# Designing a helical minibinder for translation initiation factor IF-1

How can a small protein bind a surface that mixes oily side chains with charged and polar ones? Covering nonpolar groups is generally favorable, but polar groups that lose their water need new partners. Translation initiation factor IF-1 poses this problem across a patch of strands and loops.

The target sequence: MSKEDSFEMEGTVADTLPNTMFRVELENGHVVTAHISGKMRKNYIRILTGDKVRVELTPYDLSKGRITYRAR

The starting binder, 73 residues long: SRAARERRAIQRYMREVISVGLRISKNAPPSAADYERAFYLAARKHPEGGRIVLRRLRRARRRAAGLPPDPDD

A model of the two together, with the target as the first chain:
Amino acid sequence: MSKEDSFEMEGTVADTLPNTMFRVELENGHVVTAHISGKMRKNYIRILTGDKVRVELTPYDLSKGRITYRAR
Amino acid sequence: SRAARERRAIQRYMREVISVGLRISKNAPPSAADYERAFYLAARKHPEGGRIVLRRLRRARRRAAGLPPDPDD
């Protein structure tokens, strides 16, 4: 059980931000600031505006998330 | 399994929390107070996930405030 308190939502990358961060609009309209997972970074996955992504969040800070998957 | 069931319950509850928060804020970015209200309102519709998350939030908030763990945690 990696992150016991996390949950996932799907979203679309709305904007790229400094320091390899991304603004992601989730499927219900909620906007988060997200970073890519270490696994995706190691695999050189490039995230662009408009990409559909899966984001992991926790209930402790709904303003931030972690991108764990990019759909092509 | 029980862990998978709890994860699904948390997922459904948190989707509702975010939806309610956006509704309260009239689609503006919800404030912390908007989500606080949403956490409790969403628990009416999704009680299993609400119980789990609200207990965890309460525990985390007590720890951050320097309070001892609640015996029921």
């Amino acid at each position: 059980m990696s992150k016991e308190d996390s949950f996932e939502m799907e979203g679309t990358v709305a904007d790229t931000l400094p320091n390899t961060m991304f603004r992601v609009e989730l499927e219900n309209g909620h906007v988060v600031t997200a970073h890519i997972s270490g696994k995706m970074r190691k695999n050189y996955i490039r995230i662009l505006t408009g990409d559909k992504v899966r984001v992991e969040l926790t209930p402790y800070d709904l303003s931030k998330g972690r991108i764990t998957y990019r759909a092509r | 399994s029980r862990a998978a069931r709890e994860r699904r319950a948390i997922q459904r509850y948190m989707r509702e929390v975010i939806s309610v928060g956006l509704r309260i804020s009239k689609n503006a970015p919800p404030s912390a107070a908007d989500y606080e209200r949403a956490f409790y309102l969403a628990a009416r519709k999704h009680p299993e996930g609400g119980r789990i998350v609200l207990r965890r939030l309460r525990r985390a908030r007590r720890r951050a405030a320097g309070l001892p763990p609640d015996p029921d945690d």

Every structure described here, and every gain, loss or lack of change, is a computed estimate rather than a measurement. Each candidate is compared with the baseline, the best design up to that point. Mutations are always in the binder, and the residues they contact belong to the target.

## Aspartate in place of Ser19

Ser19, in helix 1, only grazes the target's Asn28. With aspartate here, predicted affinity increases, and this candidate becomes the baseline. Asp19 hydrogen bonds to Asn28, probably because its carboxylate is a good acceptor and reaches farther than a serine hydroxyl.

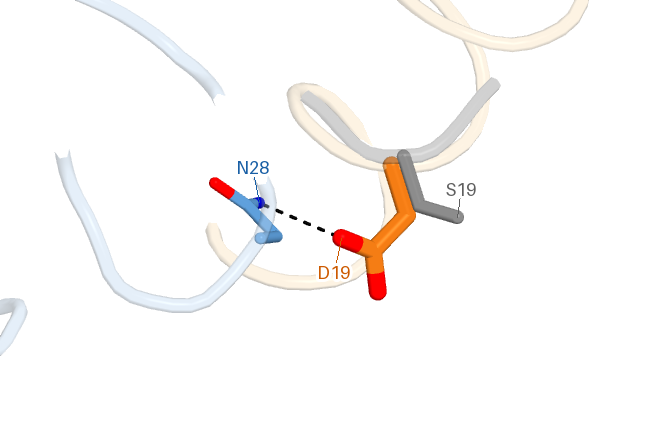
Aspartate in place of Ser19 beside target Asn28, with the old side chain gray, the new one orange and the target blue. These views use one predicted model apiece and draw its polar contacts as dashes; some don't hold up in repeat predictions, and the text doesn't count them.

## Lysine in place of Ile18

Ile18, in helix 1, rests on the target's strand residues Phe7, Met9 and His30. Lysine is predicted to be very harmful and is dropped. No reliable bound arrangement emerges, plausibly because burying a charge against this largely nonpolar patch is costly.

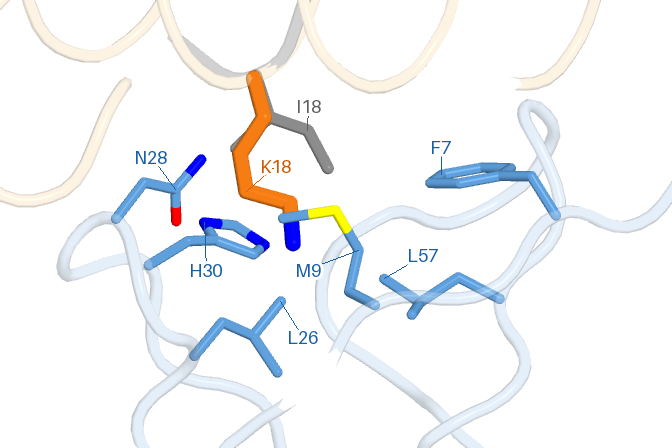
Lysine in place of Ile18, overlaid on the earlier pose, with target Phe7, Met9, Leu26, Asn28, His30 and Leu57.

## Alanine in place of Leu57

The binder's Leu57, in helix 3, lies against target loop residues Pro59 and Tyr60. The modelled interaction gets weaker with alanine, so leucine stays. Ala57 touches Tyr60 but misses Pro59, suggesting that a methyl group is too short. The binder's Gln11 also loses contact with Phe7.

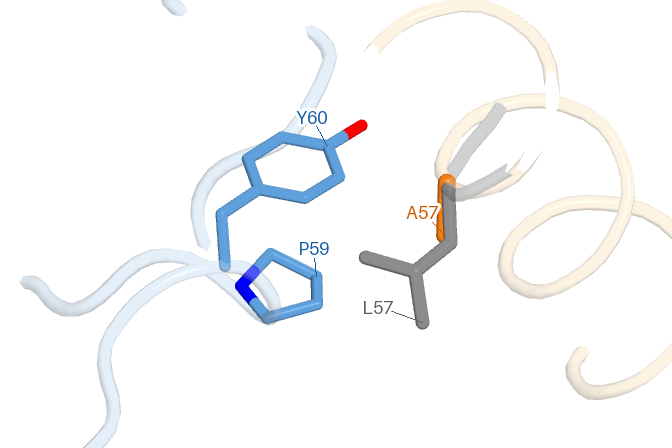
Alanine in place of Leu57, with target Pro59 and Tyr60.

## Alanine in place of Gln11

Gln11, in helix 1, contacts Phe7 and Glu8 and hydrogen bonds to the Glu8 backbone. Alanine is predicted to be harmless but offers no gain, so the baseline stands. Ala11 merely brushes Phe7, and the binder's Leu22 leaves Gly29. Perhaps glutamine's hydrogen bond only just repays the cost of displacing water.

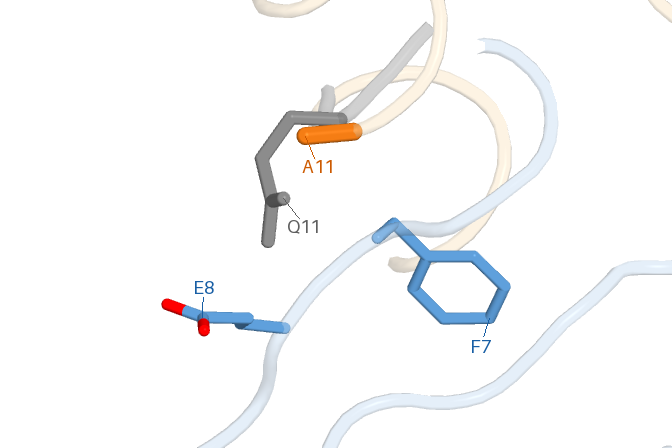
Alanine in place of Gln11, with target Phe7 and Glu8.

## Tryptophan in place of Tyr35, arginine in place of Phe39

In helix 2, Tyr35 touches His30 and Leu62 and hydrogen bonds to the histidine, while Phe39 covers Pro59 and Leu62. Predicted affinity decreases sharply, and the pair is discarded. The model finds no convincing complex. A charge facing proline and leucine may be unfavorable, but this candidate cannot separate the mutations.

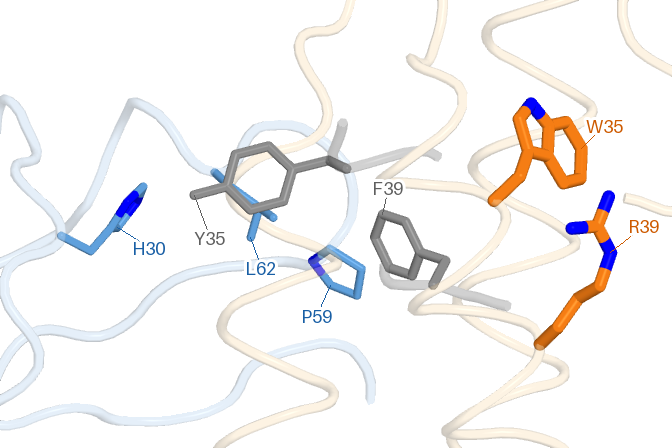
Tryptophan in place of Tyr35 and arginine in place of Phe39, overlaid on the earlier pose, with target His30, Pro59 and Leu62.

## Isoleucine in place of Val17

Val17, in helix 1, scarcely reaches Leu62. Isoleucine is predicted to destabilize the complex greatly, so valine remains. The binder's placement becomes uncertain, and valine's faint contact does not explain so large an effect.

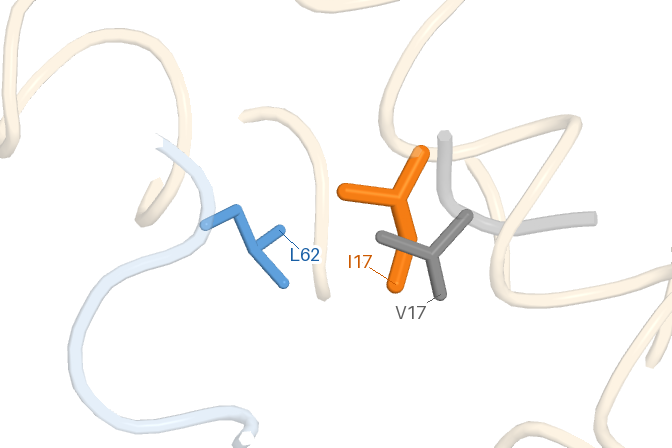
Isoleucine in place of Val17, with target Leu62.

## Tryptophan in place of Met14, histidine in place of Arg56

Met14, in helix 1, nestles among Phe7, Pro59 and Leu62. Arg56, in helix 3, forms a salt bridge with Asp5 and a hydrogen bond to the Glu4 backbone. The modelled interaction gets much weaker, and neither mutation is kept. No dependable pose remains. Tryptophan may crowd its neighbors, the shorter, mostly neutral histidine may forfeit the salt bridge, or both.

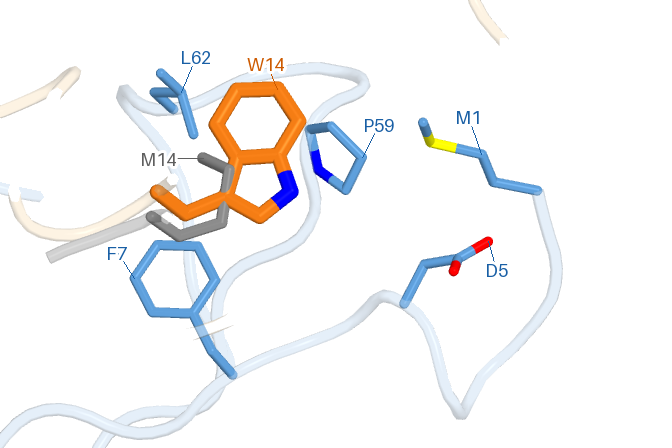
Tryptophan in place of Met14, with target Met1, Asp5, Phe7, Pro59 and Leu62.

## Valine in place of Ile18

This mutation trims one carbon from the side chain facing Phe7, Met9 and His30. Predicted affinity is essentially unchanged, and isoleucine stays. Val18 keeps the same partners, suggesting that nonpolar character matters more here than exact size.

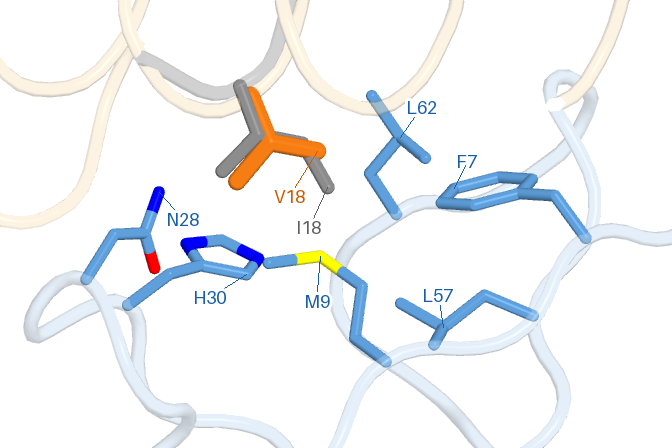
Valine in place of Ile18, with target Phe7, Met9, Asn28, His30, Leu57 and Leu62.

## Lysine in place of Ile18, isoleucine in place of Leu22

Ile18 meets Phe7, Met9 and His30, while Leu22, a helical turn away, lies over Asn28, Gly29 and His30. The combination is predicted to be severely harmful and is set aside. The binder cannot be placed reliably. Lysine alone has a similar effect, so little is learned about Ile22.

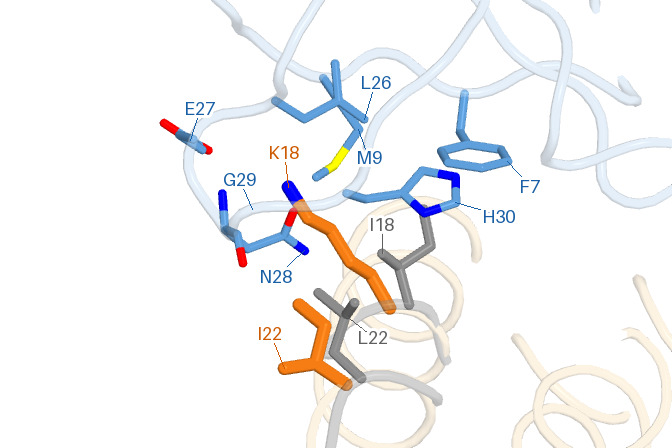
Lysine in place of Ile18 and isoleucine in place of Leu22, overlaid on the earlier pose, with target Phe7, Met9, Leu26, Glu27, Asn28, Gly29 and His30.

## Valine in place of both Tyr35 and Phe39

These aromatic residues together span His30, Pro59 and Leu62. With valines, predicted affinity decreases steeply, so both rings stay. No well-defined complex results. Valine is probably too short to cover this surface and is also a poor helix former, though each position's share is unknown.

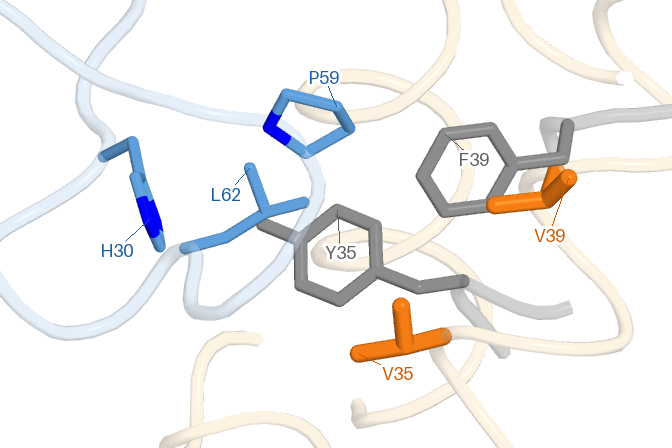
Valine in place of Tyr35 and Phe39, with target His30, Pro59 and Leu62.

## Phenylalanine in place of Met14

Met14 fits between Phe7, Pro59 and Leu62. Phenylalanine is predicted to destabilize the complex severely and is not adopted. The bound geometry is left unresolved. Since both residues are nonpolar, shape is the likely issue: flexible methionine may fit where a rigid ring cannot, consistent with the earlier Trp14 candidate.

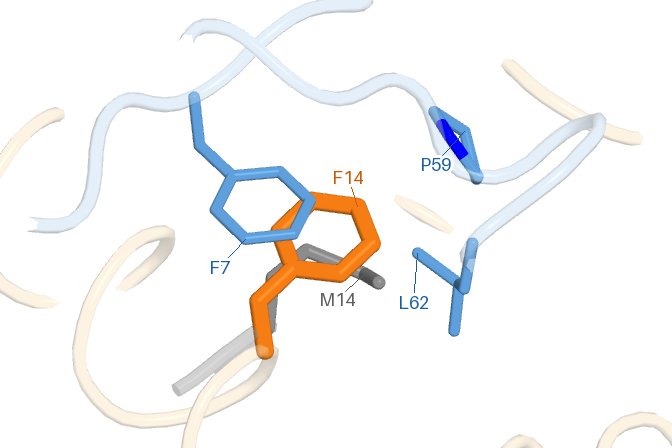
Phenylalanine in place of Met14, with target Phe7, Pro59 and Leu62.

## Methionine in place of Phe39, isoleucine in place of Ala60

Phe39 contacts Pro59 and Leu62, and the binder's Ala60, in helix 3, meets the target's Tyr60. The modelled interaction gets weaker, leaving the baseline unchanged. Ile60 still meets Tyr60, while Met39 reaches only Pro59. Losing Leu62 may be responsible, although added bulk at position 60 could contribute.

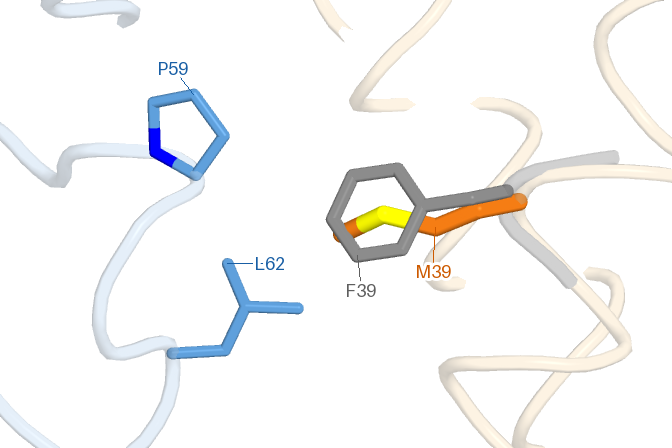
Methionine in place of Phe39, with target Pro59 and Leu62.

## Tryptophan in place of Tyr35

Tyr35 leans on His30 and Leu62, with a hydrogen bond to His30. Predicted affinity increases greatly, and Trp35 joins the baseline. It keeps both partners without the hydrogen bond, while the binder's Leu22 loses contact with Gly29. The broader indole ring probably covers the surface better. In hindsight, this implicates Arg39 in the earlier pairing with Trp35.

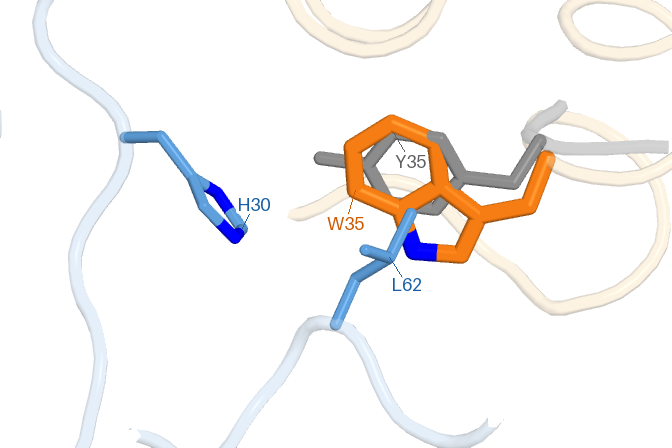
Tryptophan in place of Tyr35, with target His30 and Leu62.

## Tryptophan in place of both Val53 and Ala60

In helix 3, Val53 touches the target's Pro59, and Ala60 its Tyr60. The modelled interaction gets far weaker, and the candidate is dropped. The tryptophans keep those partners, but the binder's Phe39 and Leu57 lose Pro59, and Gln11 loses its packing against Glu8. One or both rings may wedge the surfaces apart.

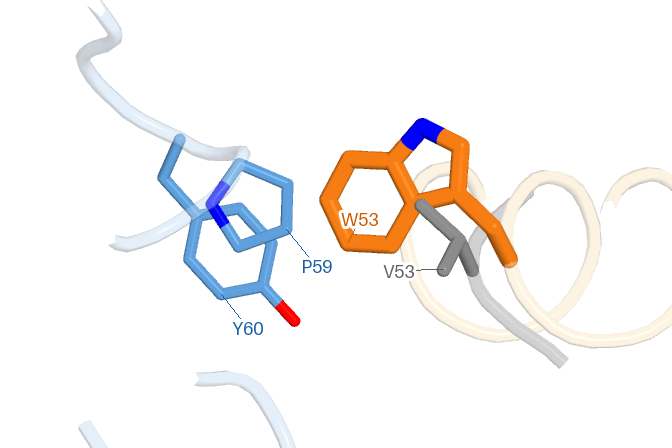
Tryptophan in place of Val53, with target Pro59 and Tyr60.

## Proline in place of Arg12, aspartate in place of Pro69

Neither Arg12, in helix 1, nor Pro69, in a loop, touches the target consistently. Together the mutations are predicted to be helpful, and both enter the baseline. The new residues also lack lasting partners, so contacts do not explain the gain. Neither mutation can be credited alone, and proline usually disrupts helices.

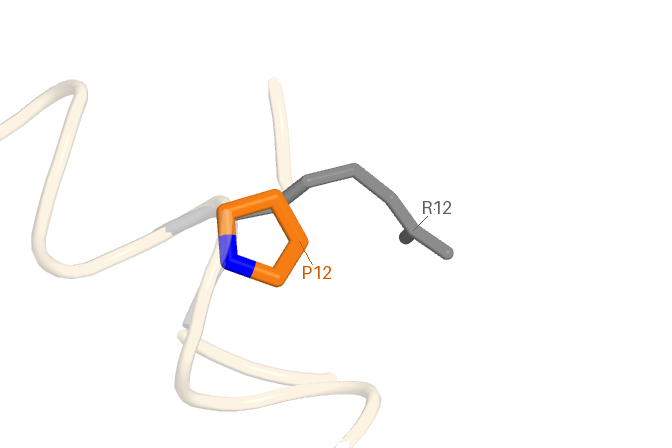
Proline in place of Arg12, with no target residue near enough to draw.

## Methionine in place of Arg15

Arg15, in helix 1, lies along Met9 and forms a salt bridge with Glu27. Predicted affinity decreases with methionine, so arginine is retained. Met15 still touches Met9 but cannot pair with Glu27, the likely cause of the loss. The binder's Gln11 also stops packing against Glu8.

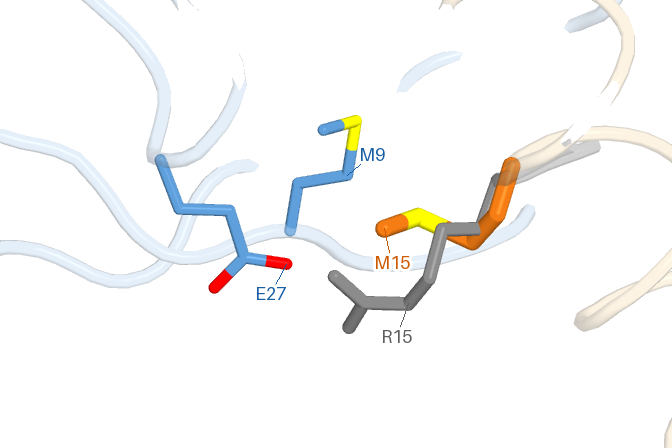
Methionine in place of Arg15, with target Met9 and Glu27.

## Histidine in place of Ile10

Ile10, in helix 1, makes only glancing contact with Glu4. Histidine is predicted to be very harmful and is not carried forward. His10 hydrogen bonds to the Ser6 backbone, but the binder's Gln11 and Arg15 lose their packing against Glu8 and Met9, respectively. The new bond may come at the price of a shifted helix.

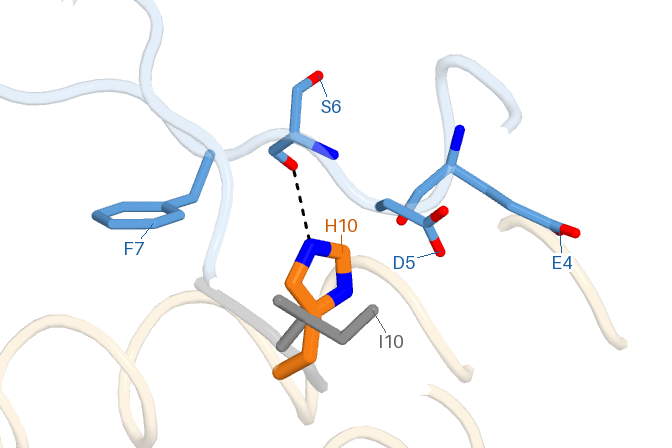
Histidine in place of Ile10, with target Glu4, Asp5, Ser6 and Phe7.

## The resulting design

The best design has proline in place of Arg12, aspartate in place of both Ser19 and Pro69, and tryptophan in place of Tyr35. Its interface is modelled with confidence, and its predicted affinity is far above that of the starting binder.

Its sequence: SRAARERRAIQPYMREVIDVGLRISKNAPPSAADWERAFYLAARKHPEGGRIVLRRLRRARRRAAGLPDDPDD

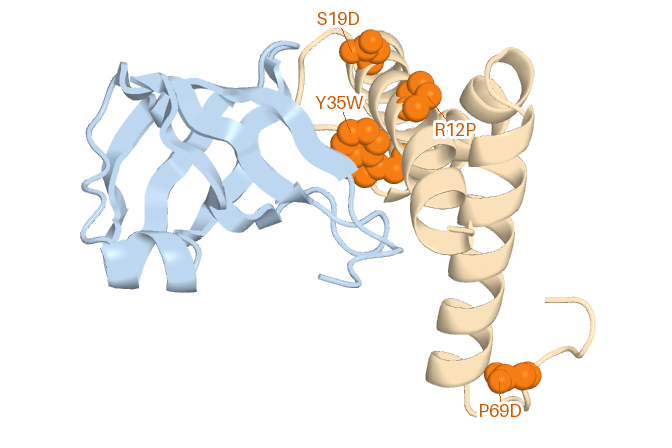
The final complex, with the target pale blue, the binder pale orange and side chains that differ from the start as orange spheres.

## What IF-1 wants from a binder

The predictions favor a closely fitted nonpolar center over the target's Phe7, Met9, His30, Pro59, Tyr60 and Leu62. On the binder, that means flexible methionine at 14, isoleucine or valine at 18, tryptophan at 35, leucine at 57 and probably phenylalanine at 39.

At the rim, they favor polar partners: Asp19 for the target's Asn28 and Arg15 for its Glu27. The binder's Arg56 pairs with Asp5 but is never tested alone, while Gln11 appears dispensable. Pro12 and Asp69 are favored together, for reasons that remain unclear.

The predictions disfavor lysine at 18, an aromatic ring at 14, isoleucine at 17, histidine at 10 and probably arginine at 39. They also argue against shrinking both 35 and 39 to valine, or enlarging both 53 and 60 to tryptophan. Added bulk seems to help only where it leaves the neighboring packing largely intact.